Side-chain swaps in a nanobody against translation initiation factor IF-1

The target was translation initiation factor IF-1 from Mycoplasmopsis synoviae: MAKDAIKLRAKVLEAYSMDDYLVELENKQQIKAKISGKMRVNRIRILPGDLVDVELSSYDLTKGRITYRHK

The starting binder was a 126-residue nanobody: QVQLVESGGALVQPGGSLRLSCAASGFTSSILDMRWYRQAPGKEREWVAAITVKGGKTTYEDSVKGRFTISRDDARNTVYLQMNSLKPEDTAVYYCAAIVVRREPGTDLPTLTDHWGQGTQVTVSS

In silico complex, binder last:
């Protein structure tokens, strides 16, 4: 993931669980995203409407990893 | 700028097959994946299939799985959609799209932009 990761801004649309979310990218594409291990350990809560940073692999644009939550 | 040109749309009978092509030109090195969408009369455009440039990973909308196959010829910057077992509900204008990453100096994060072709008509009718 690291070398070919693409970090993008996204909006959270739904929470499927504490770890799994539906997010919307700036081009309106919706993908499934899982919180990073660091965020899980720190118990960061993510709610619909939140702005997040999501890393996608250029090898698979259908899913991503949430690495940061903005306000 | 990326330009996309679709071809191969036609009138076919139910159960028939058709292969669509989409040739990409311009600054194609920033393309992350290529996709097919379709839009039936009076309906919103819907995603059909995608293939990543890196790794060639394919994904499909459920209603076309097992009938449609997306593929890509790296040497020609061309993506194809092989459509088998065509049904009347597959009738639509089919659009090719490319998802392009843009990284501009002075910006915080890159963005994704969509580039579209003009479409090619597929009609499935007896």
């Amino acid at each position: 993931m690291a070398k070919d990761a693409i970090k993008l801004r996204a909006k959270v649309l739904e929470a499927y669980s504490m770890d799994d979310y539906l997010v919307e990218l700036e081009n309106k594409q919706q993908i499934k995203a899982k919180i990073s291990g660091k965020m899980r350990v720190n118990r960061i809560r993510i709610l619909p409407g939140d702005l997040v940073d999501v890393e996608l692999s250029s090898y698979d644009l259908t899913k991503g990893r949430i690495t940061y939550r903005h306000k | 700028q990326v330009q996309l040109v679709e071809s191969g749309g036609a009138l076919v009978q139910p159960g028939g097959s058709l292969r669509l092509s989409c040739a990409a030109s311009g600054f194609t090195s920033s393309i992350l994946d290529m996709r097919w969408y379709r839009q039936a009369p009076g309906k919103e455009r819907e995603w059909v299939a995608a293939i990543t440039v890196k790794g060639g990973k394919t994904t499909y909308e459920d209603s076309v799985k097992g009938r449609f196959t997306i593929s890509r010829d790296d040497a020609r910057n061309t993506v194809y959609l092989q459509m088998n077992s065509l049904k009347p509900e597959d009738t639509a204008v089919y659009y090719c799209a490319a998802i392009v990453v843009r990284r501009e100096p002075g910006t915080d994060l890159p963005t994704l932009t969509d580039h579209w072709g003009q479409g090619t008509q597929v009609t499935v009718s007896s």

The site combined target strand residues, including Ile6, Lys7, Leu8, Arg9 and Gln29, with loops at Glu26 to Asn27 and Ser58 to Leu61. At the start, the binder's CDR1 lay against Ile6, Leu61 and Gln29, CDR2 met the loop around Tyr59, and CDR3 ran along Lys7 to Arg9 and across to Asn27. Residues are numbered sequentially along each chain, not by an antibody scheme.

All structures and binding outcomes here were predicted by computer, and none was measured. Each swap was made on the incumbent, the best design up to that point.

Mutant 1. After L112Y, the binder was predicted to hold the target more loosely than the starting design did. Leu112, in CDR3, had rested against target Leu8 and Asn27, and with tyrosine there the binder could not be placed reliably. The rigid ring may have been too large for a space that suited leucine, which was kept.

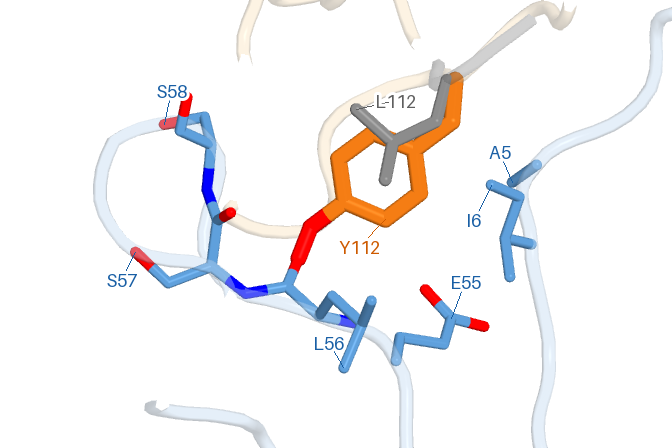
L112Y with the old binder laid onto the new pose, showing the old side chain in gray, the new one in orange and target residues, including Ile6, Leu56 and Ser58, in blue. In every panel, a dashed line is a polar contact in that particular model; the discussion ignores those that don't recur across predictions.

Mutant 2. Predicted binding after K57G was weaker. Lys57 of CDR2 had leaned on target Asp60, and the mutant gave no dependable pose. Glycine removed a positive charge beside an acidic residue and probably made the backbone more flexible. Either could have hurt, and the starting design stayed.

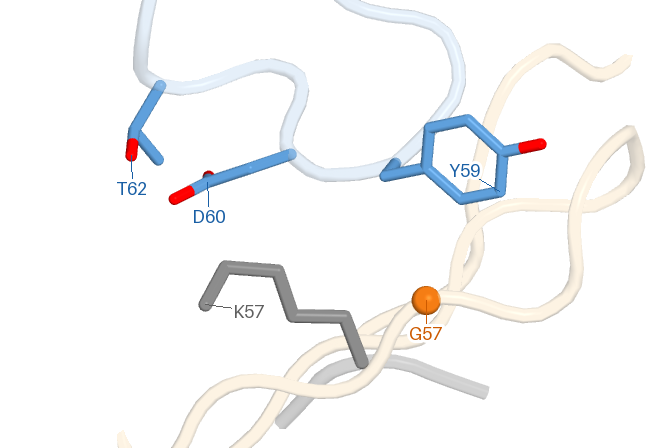
K57G beside target Tyr59, Asp60 and Thr62.

Mutant 3. Owing to T52N, the modelled complex strengthened, and this mutant became the incumbent. Thr52 of CDR2 had simply packed against target Tyr59. Asparagine kept that contact and added hydrogen bonds to the backbone of Ser58 and Tyr59, plausibly because its amide reaches farther than threonine's hydroxyl. Nearby, binder Lys54 gained a hydrogen bond to target Ser58, and binder Lys57 turned its contact with Asp60 into a salt bridge.

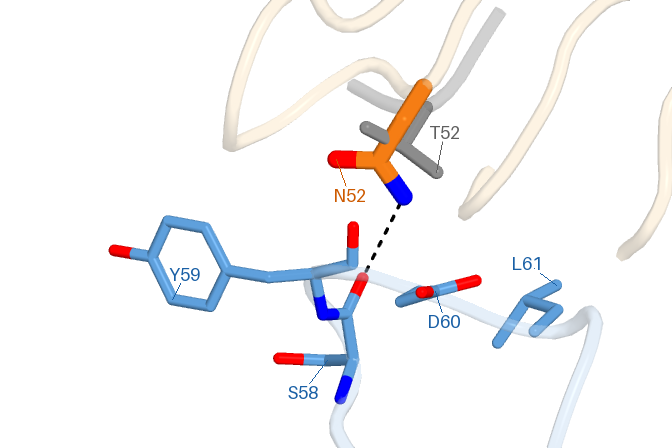
T52N with target Ser58, Tyr59, Asp60 and Leu61.

Mutant 4. D33M was a predicted setback. In CDR1, methionine lay against target Leu61 as aspartate had, so the greasier side chain found no new partner. Meanwhile binder Arg35 lost its hydrogen bond to target Gln29, and Asn52 lost both its packing and its hydrogen bond with target Tyr59. The longer side chain seemed to have disturbed the surrounding fit.

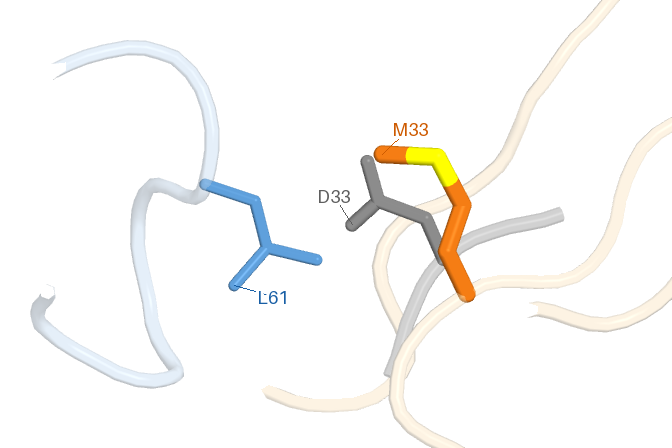
D33M beside target Leu61.

Mutant 5. After D114T, the binder was expected to hold on about as tightly as the incumbent, which stayed in place. Threonine preserved the hydrogen bond from this CDR3 position to target Asn27, suggesting that the negative charge was unnecessary. Binder Thr111 picked up a contact with target Glu26, while Leu109 lost one with target Leu8.

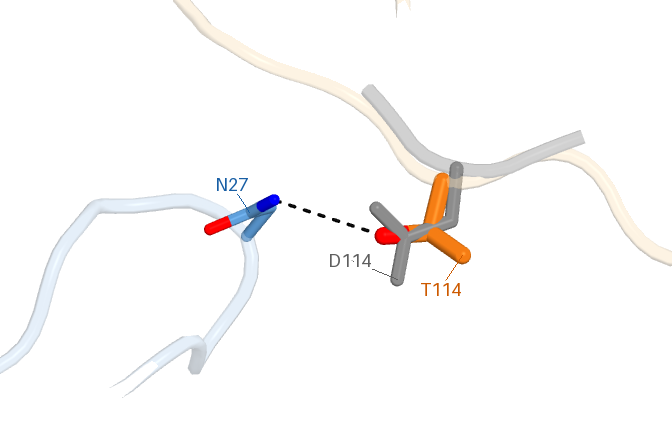
D114T beside target Asn27.

Mutant 6. Computed binding after N52V was far weaker. Valine has no polar group to replace the amide that had bonded to the backbone of target Ser58 and Tyr59, and no convincing complex emerged. Since the similarly shaped threonine had been tolerated, the loss of polarity was a likelier cause than size.

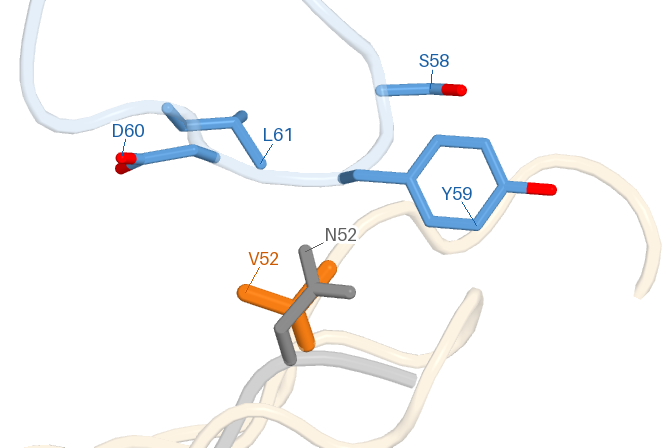
N52V with the target loop from Ser58 to Leu61.

Mutant 7. With I99T, the predicted complex weakened. Ile99 of CDR3 had packed against target Leu61, whereas the smaller, more polar threonine only grazed Asn27 and Gln29. Binder Arg35 also lost its hydrogen bond to Gln29, and Asn52 its packing against target Tyr59. New contacts from binder Thr111 and Asp114 did not compensate, which suggested that hydrophobic cover for Leu61 mattered.

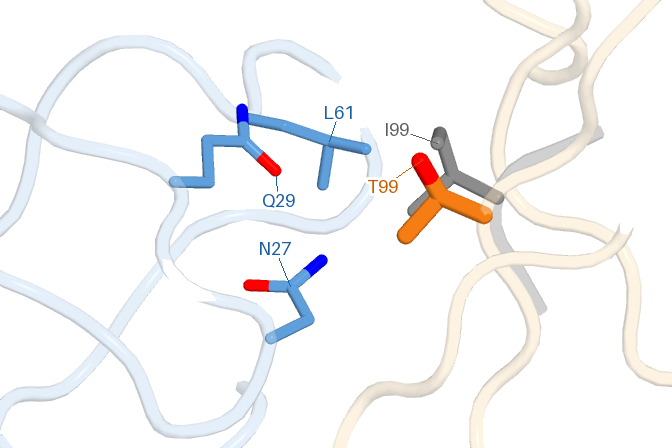
I99T among target Asn27, Gln29 and Leu61.

Mutant 8. L109R was a wash in the prediction and was not carried forward. Leu109 of CDR3 had stretched across target Lys7, Leu8 and Arg9. Arginine kept only the Arg9 contact, bringing two positive charges together, but formed a salt bridge with target Glu26. Binder Tyr37 also gained a hydrogen bond to target Gln29, and Pro110 settled against target Ile6 and Lys7. Gains and costs apparently cancelled.

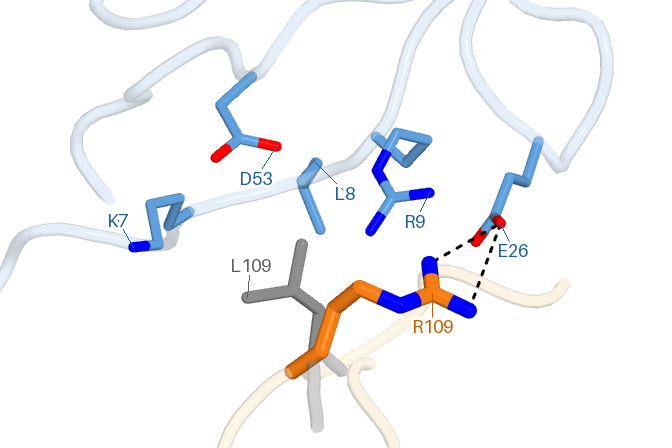
L109R with target Lys7, Leu8, Arg9, Glu26 and Asp53.

Mutant 9. After L32Q, the modelled binder held the target more loosely than the incumbent did. Leu32 of CDR1 had sat against target Ile6 and Leu61, while glutamine made only glancing contact with these and Ser58. A polar amide was probably a poor match for two aliphatic side chains. Despite some new CDR3 contacts, binder Asn52 lost its hydrogen bond to target Tyr59, and Leu109 came off target Leu8.

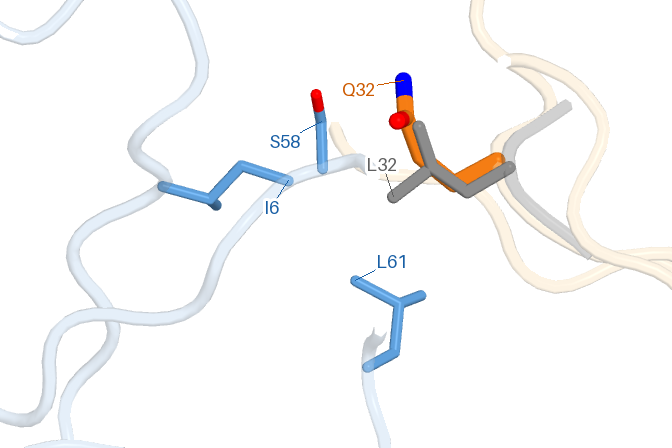
L32Q near target Ile6, Ser58 and Leu61.

Mutant 10. Binding after N52L was predicted to be much weaker, and the binder's placement became uncertain. Leucine is close to asparagine in shape, but its side chain cannot hydrogen-bond to the backbone of target Ser58 and Tyr59. As with valine, filling the space with hydrocarbon appeared to be no substitute.

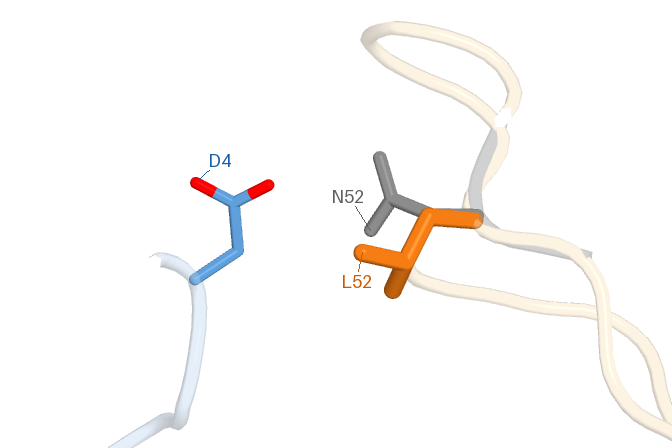
N52L and target Asp4, with the old binder laid onto the new pose.

Mutant 11. Owing to G55L, the computed complex weakened. Gly55 of CDR2 had scarcely reached target Tyr59, and leucine did pack against it. However, binder Lys54 and Lys57 lost their respective salt bridges to target Asp4 and Asp60, and Leu32 left target Ile6. Glycine may have allowed a loop shape that leucine could not adopt, so that the local gain came at a wider cost.

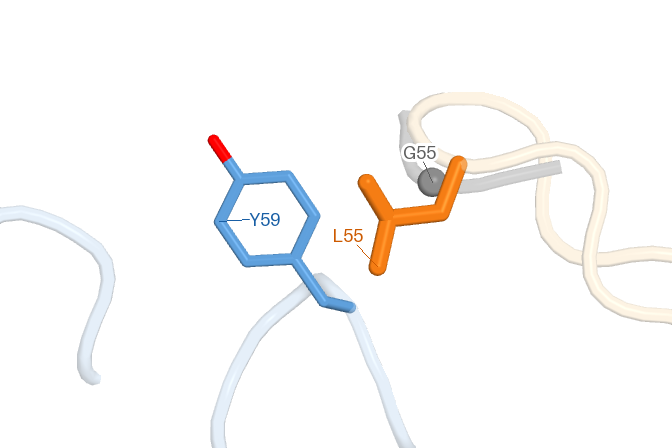
G55L beside target Tyr59.

Mutant 12. D33I was predicted to be a large setback. Asp33 had touched target Leu61, but the isoleucine mutant yielded no trustworthy pose from which to read contacts. Taken with methionine, this suggested that the position favored a small or polar residue despite its hydrophobic neighbor. Branching close to the backbone may have made isoleucine the harder one to accommodate.

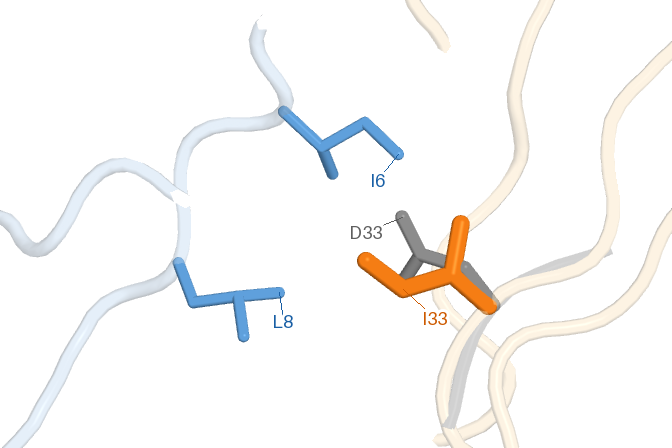
D33I with target Ile6 and Leu8, the old binder superposed on the new pose.

Mutant 13. After N52P, the binder was expected to hold on far more loosely than the incumbent. No well-defined binding mode was found. Proline removed the amide that had engaged target Ser58 and Tyr59, as the other nonpolar replacements had, and its ring may also have distorted the CDR2 backbone.

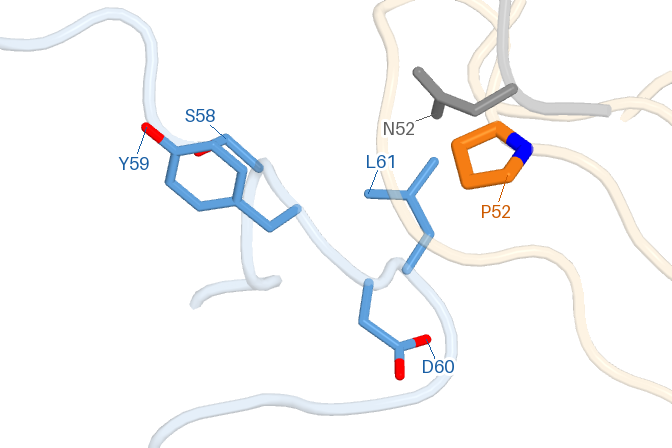
N52P with target Ser58, Tyr59, Asp60 and Leu61.

Mutant 14. Modelled binding after D114R was weaker. The hydrogen bond to target Asn27 disappeared, and arginine found no lasting partner. Binder Arg35 and Lys57 lost their links to target Gln29 and Asp60, although Asp108 paired with target Arg9 and Leu112 traded its packing on Asn27 for a backbone hydrogen bond. The long, positively charged side chain may have shifted how the binder sat.

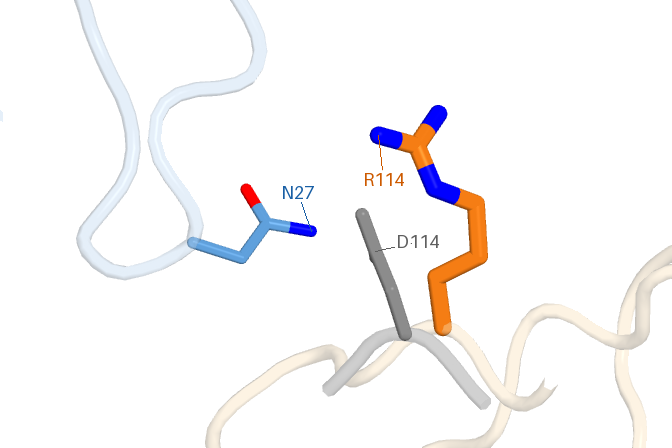
D114R and target Asn27.

Mutant 15. With D114Q, the predicted complex stayed about as stable as before, and the incumbent was retained. Glutamine also made no persistent target contact, and the hydrogen bond from binder Arg35 to target Gln29 again vanished. Neither that bond nor the one to Asn27 therefore looked essential, and arginine's penalty more likely came from its charge or bulk.

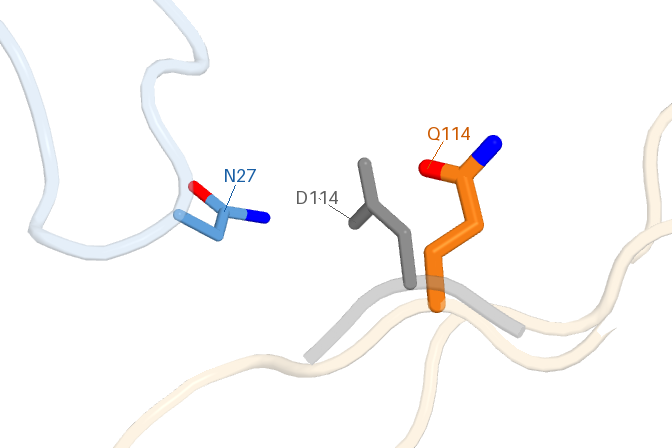
D114Q and target Asn27.

Mutant 16. L112Y, now made on the incumbent carrying Asn52, was a severe predicted setback. Once more, leucine's packing against target Leu8 and Asn27 gave way to a complex that could not be modelled with confidence. Seeing this in both backgrounds supported the idea that tyrosine fitted poorly here.

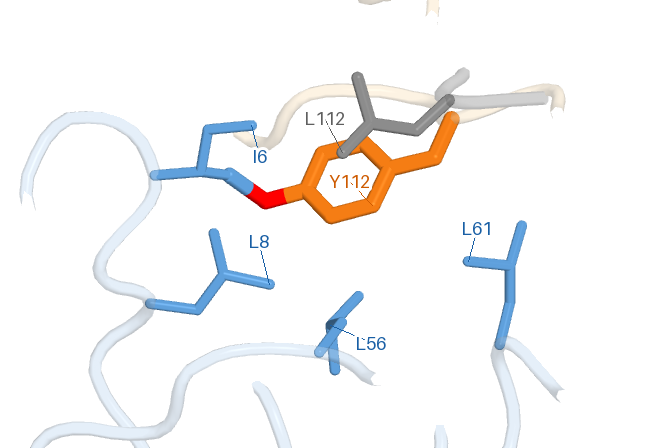
L112Y with target Ile6, Leu8, Leu56 and Leu61, the old binder laid onto the new pose.

Mutant 17. After P110Y, the binder was predicted to hold the target more tightly, and the swap joined T52N in the incumbent. Pro110 of CDR3 had only brushed target Ile6, Lys7 and Leu8. Tyrosine packed against Ile6, and its backbone hydrogen-bonded to that of Lys7. Proline lacks a backbone NH, so replacing it may have helped the loop pair with the strand, though the ring could have mattered as much. Binder Asp108 gained a salt bridge to Lys7, while Lys57 lost its own to target Asp60.

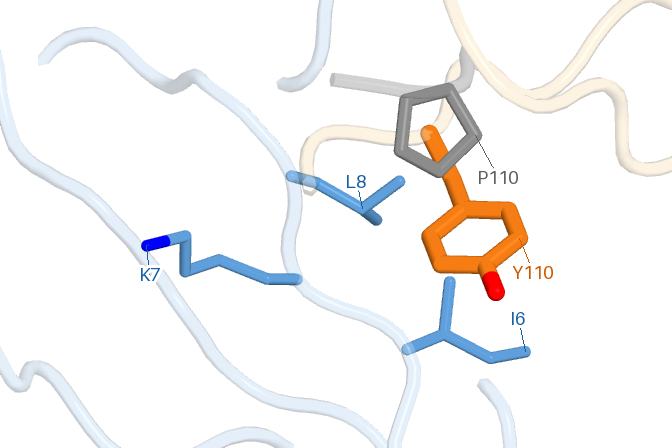
P110Y along target Ile6, Lys7 and Leu8.

Mutant 18. Computed binding after E104Y was stronger, and this swap was kept too. Glu104 of CDR3 had made no stable contact with the target. Tyrosine both packed against target Glu26 and hydrogen-bonded to it, and binder Thr111 gained a hydrogen bond to the same residue. Removing a negative charge may have eased the approach to Glu26, while the phenol supplied a surface and a hydrogen-bond donor.

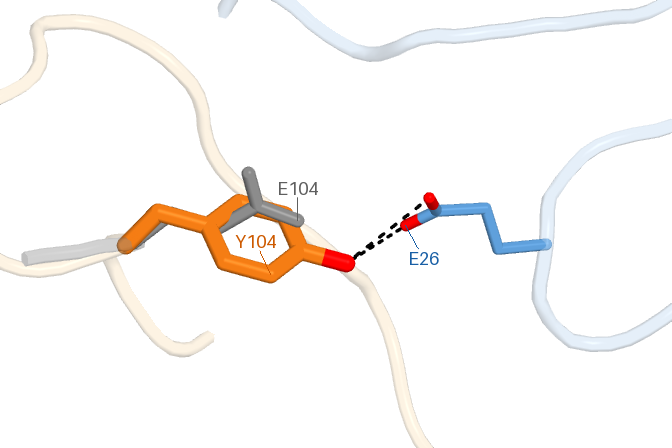
E104Y beside target Glu26.

The best design was T52N+E104Y+P110Y, which had a confidently modelled interface and was predicted to bind far better than the start.

Its sequence was: QVQLVESGGALVQPGGSLRLSCAASGFTSSILDMRWYRQAPGKEREWVAAINVKGGKTTYEDSVKGRFTISRDDARNTVYLQMNSLKPEDTAVYYCAAIVVRRYPGTDLYTLTDHWGQGTQVTVSS

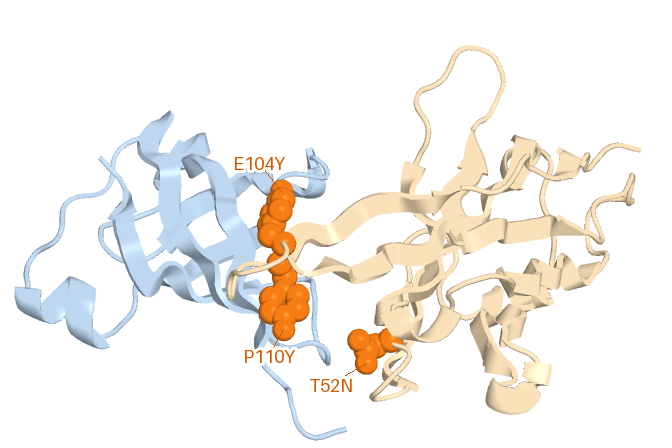
The whole final complex, with the target in pale blue, the binder in pale orange and the side chains of T52N+E104Y+P110Y as orange spheres.

For this target, the predictions favored hydrogen bonds to the backbone on either side of a hydrophobic patch. In CDR2, that meant asparagine at binder position 52, facing target Ser58 and Tyr59. In CDR3, it meant tyrosine at 110, pairing with the Lys7 backbone and covering Ile6. Tyrosine at 104, helped by Thr111, extended the interface to target Glu26. The patch itself was best served by aliphatic side chains, with binder Leu32 and Ile99 on target Leu61, Val101 on Ile6, and Leu112 on Leu8.

Binder positions 109 and 114 were more forgiving, the first accepting leucine or arginine and the second aspartate, threonine or glutamine. The predictions argued most strongly against nonpolar residues at 52, isoleucine at 33 and tyrosine at 112. They also disfavored methionine at 33, polar replacements at 32 and 99, leucine at 55, glycine at 57 and arginine at 114. A new contact was not enough on its own, and had to be weighed against what the rest of the interface gave up.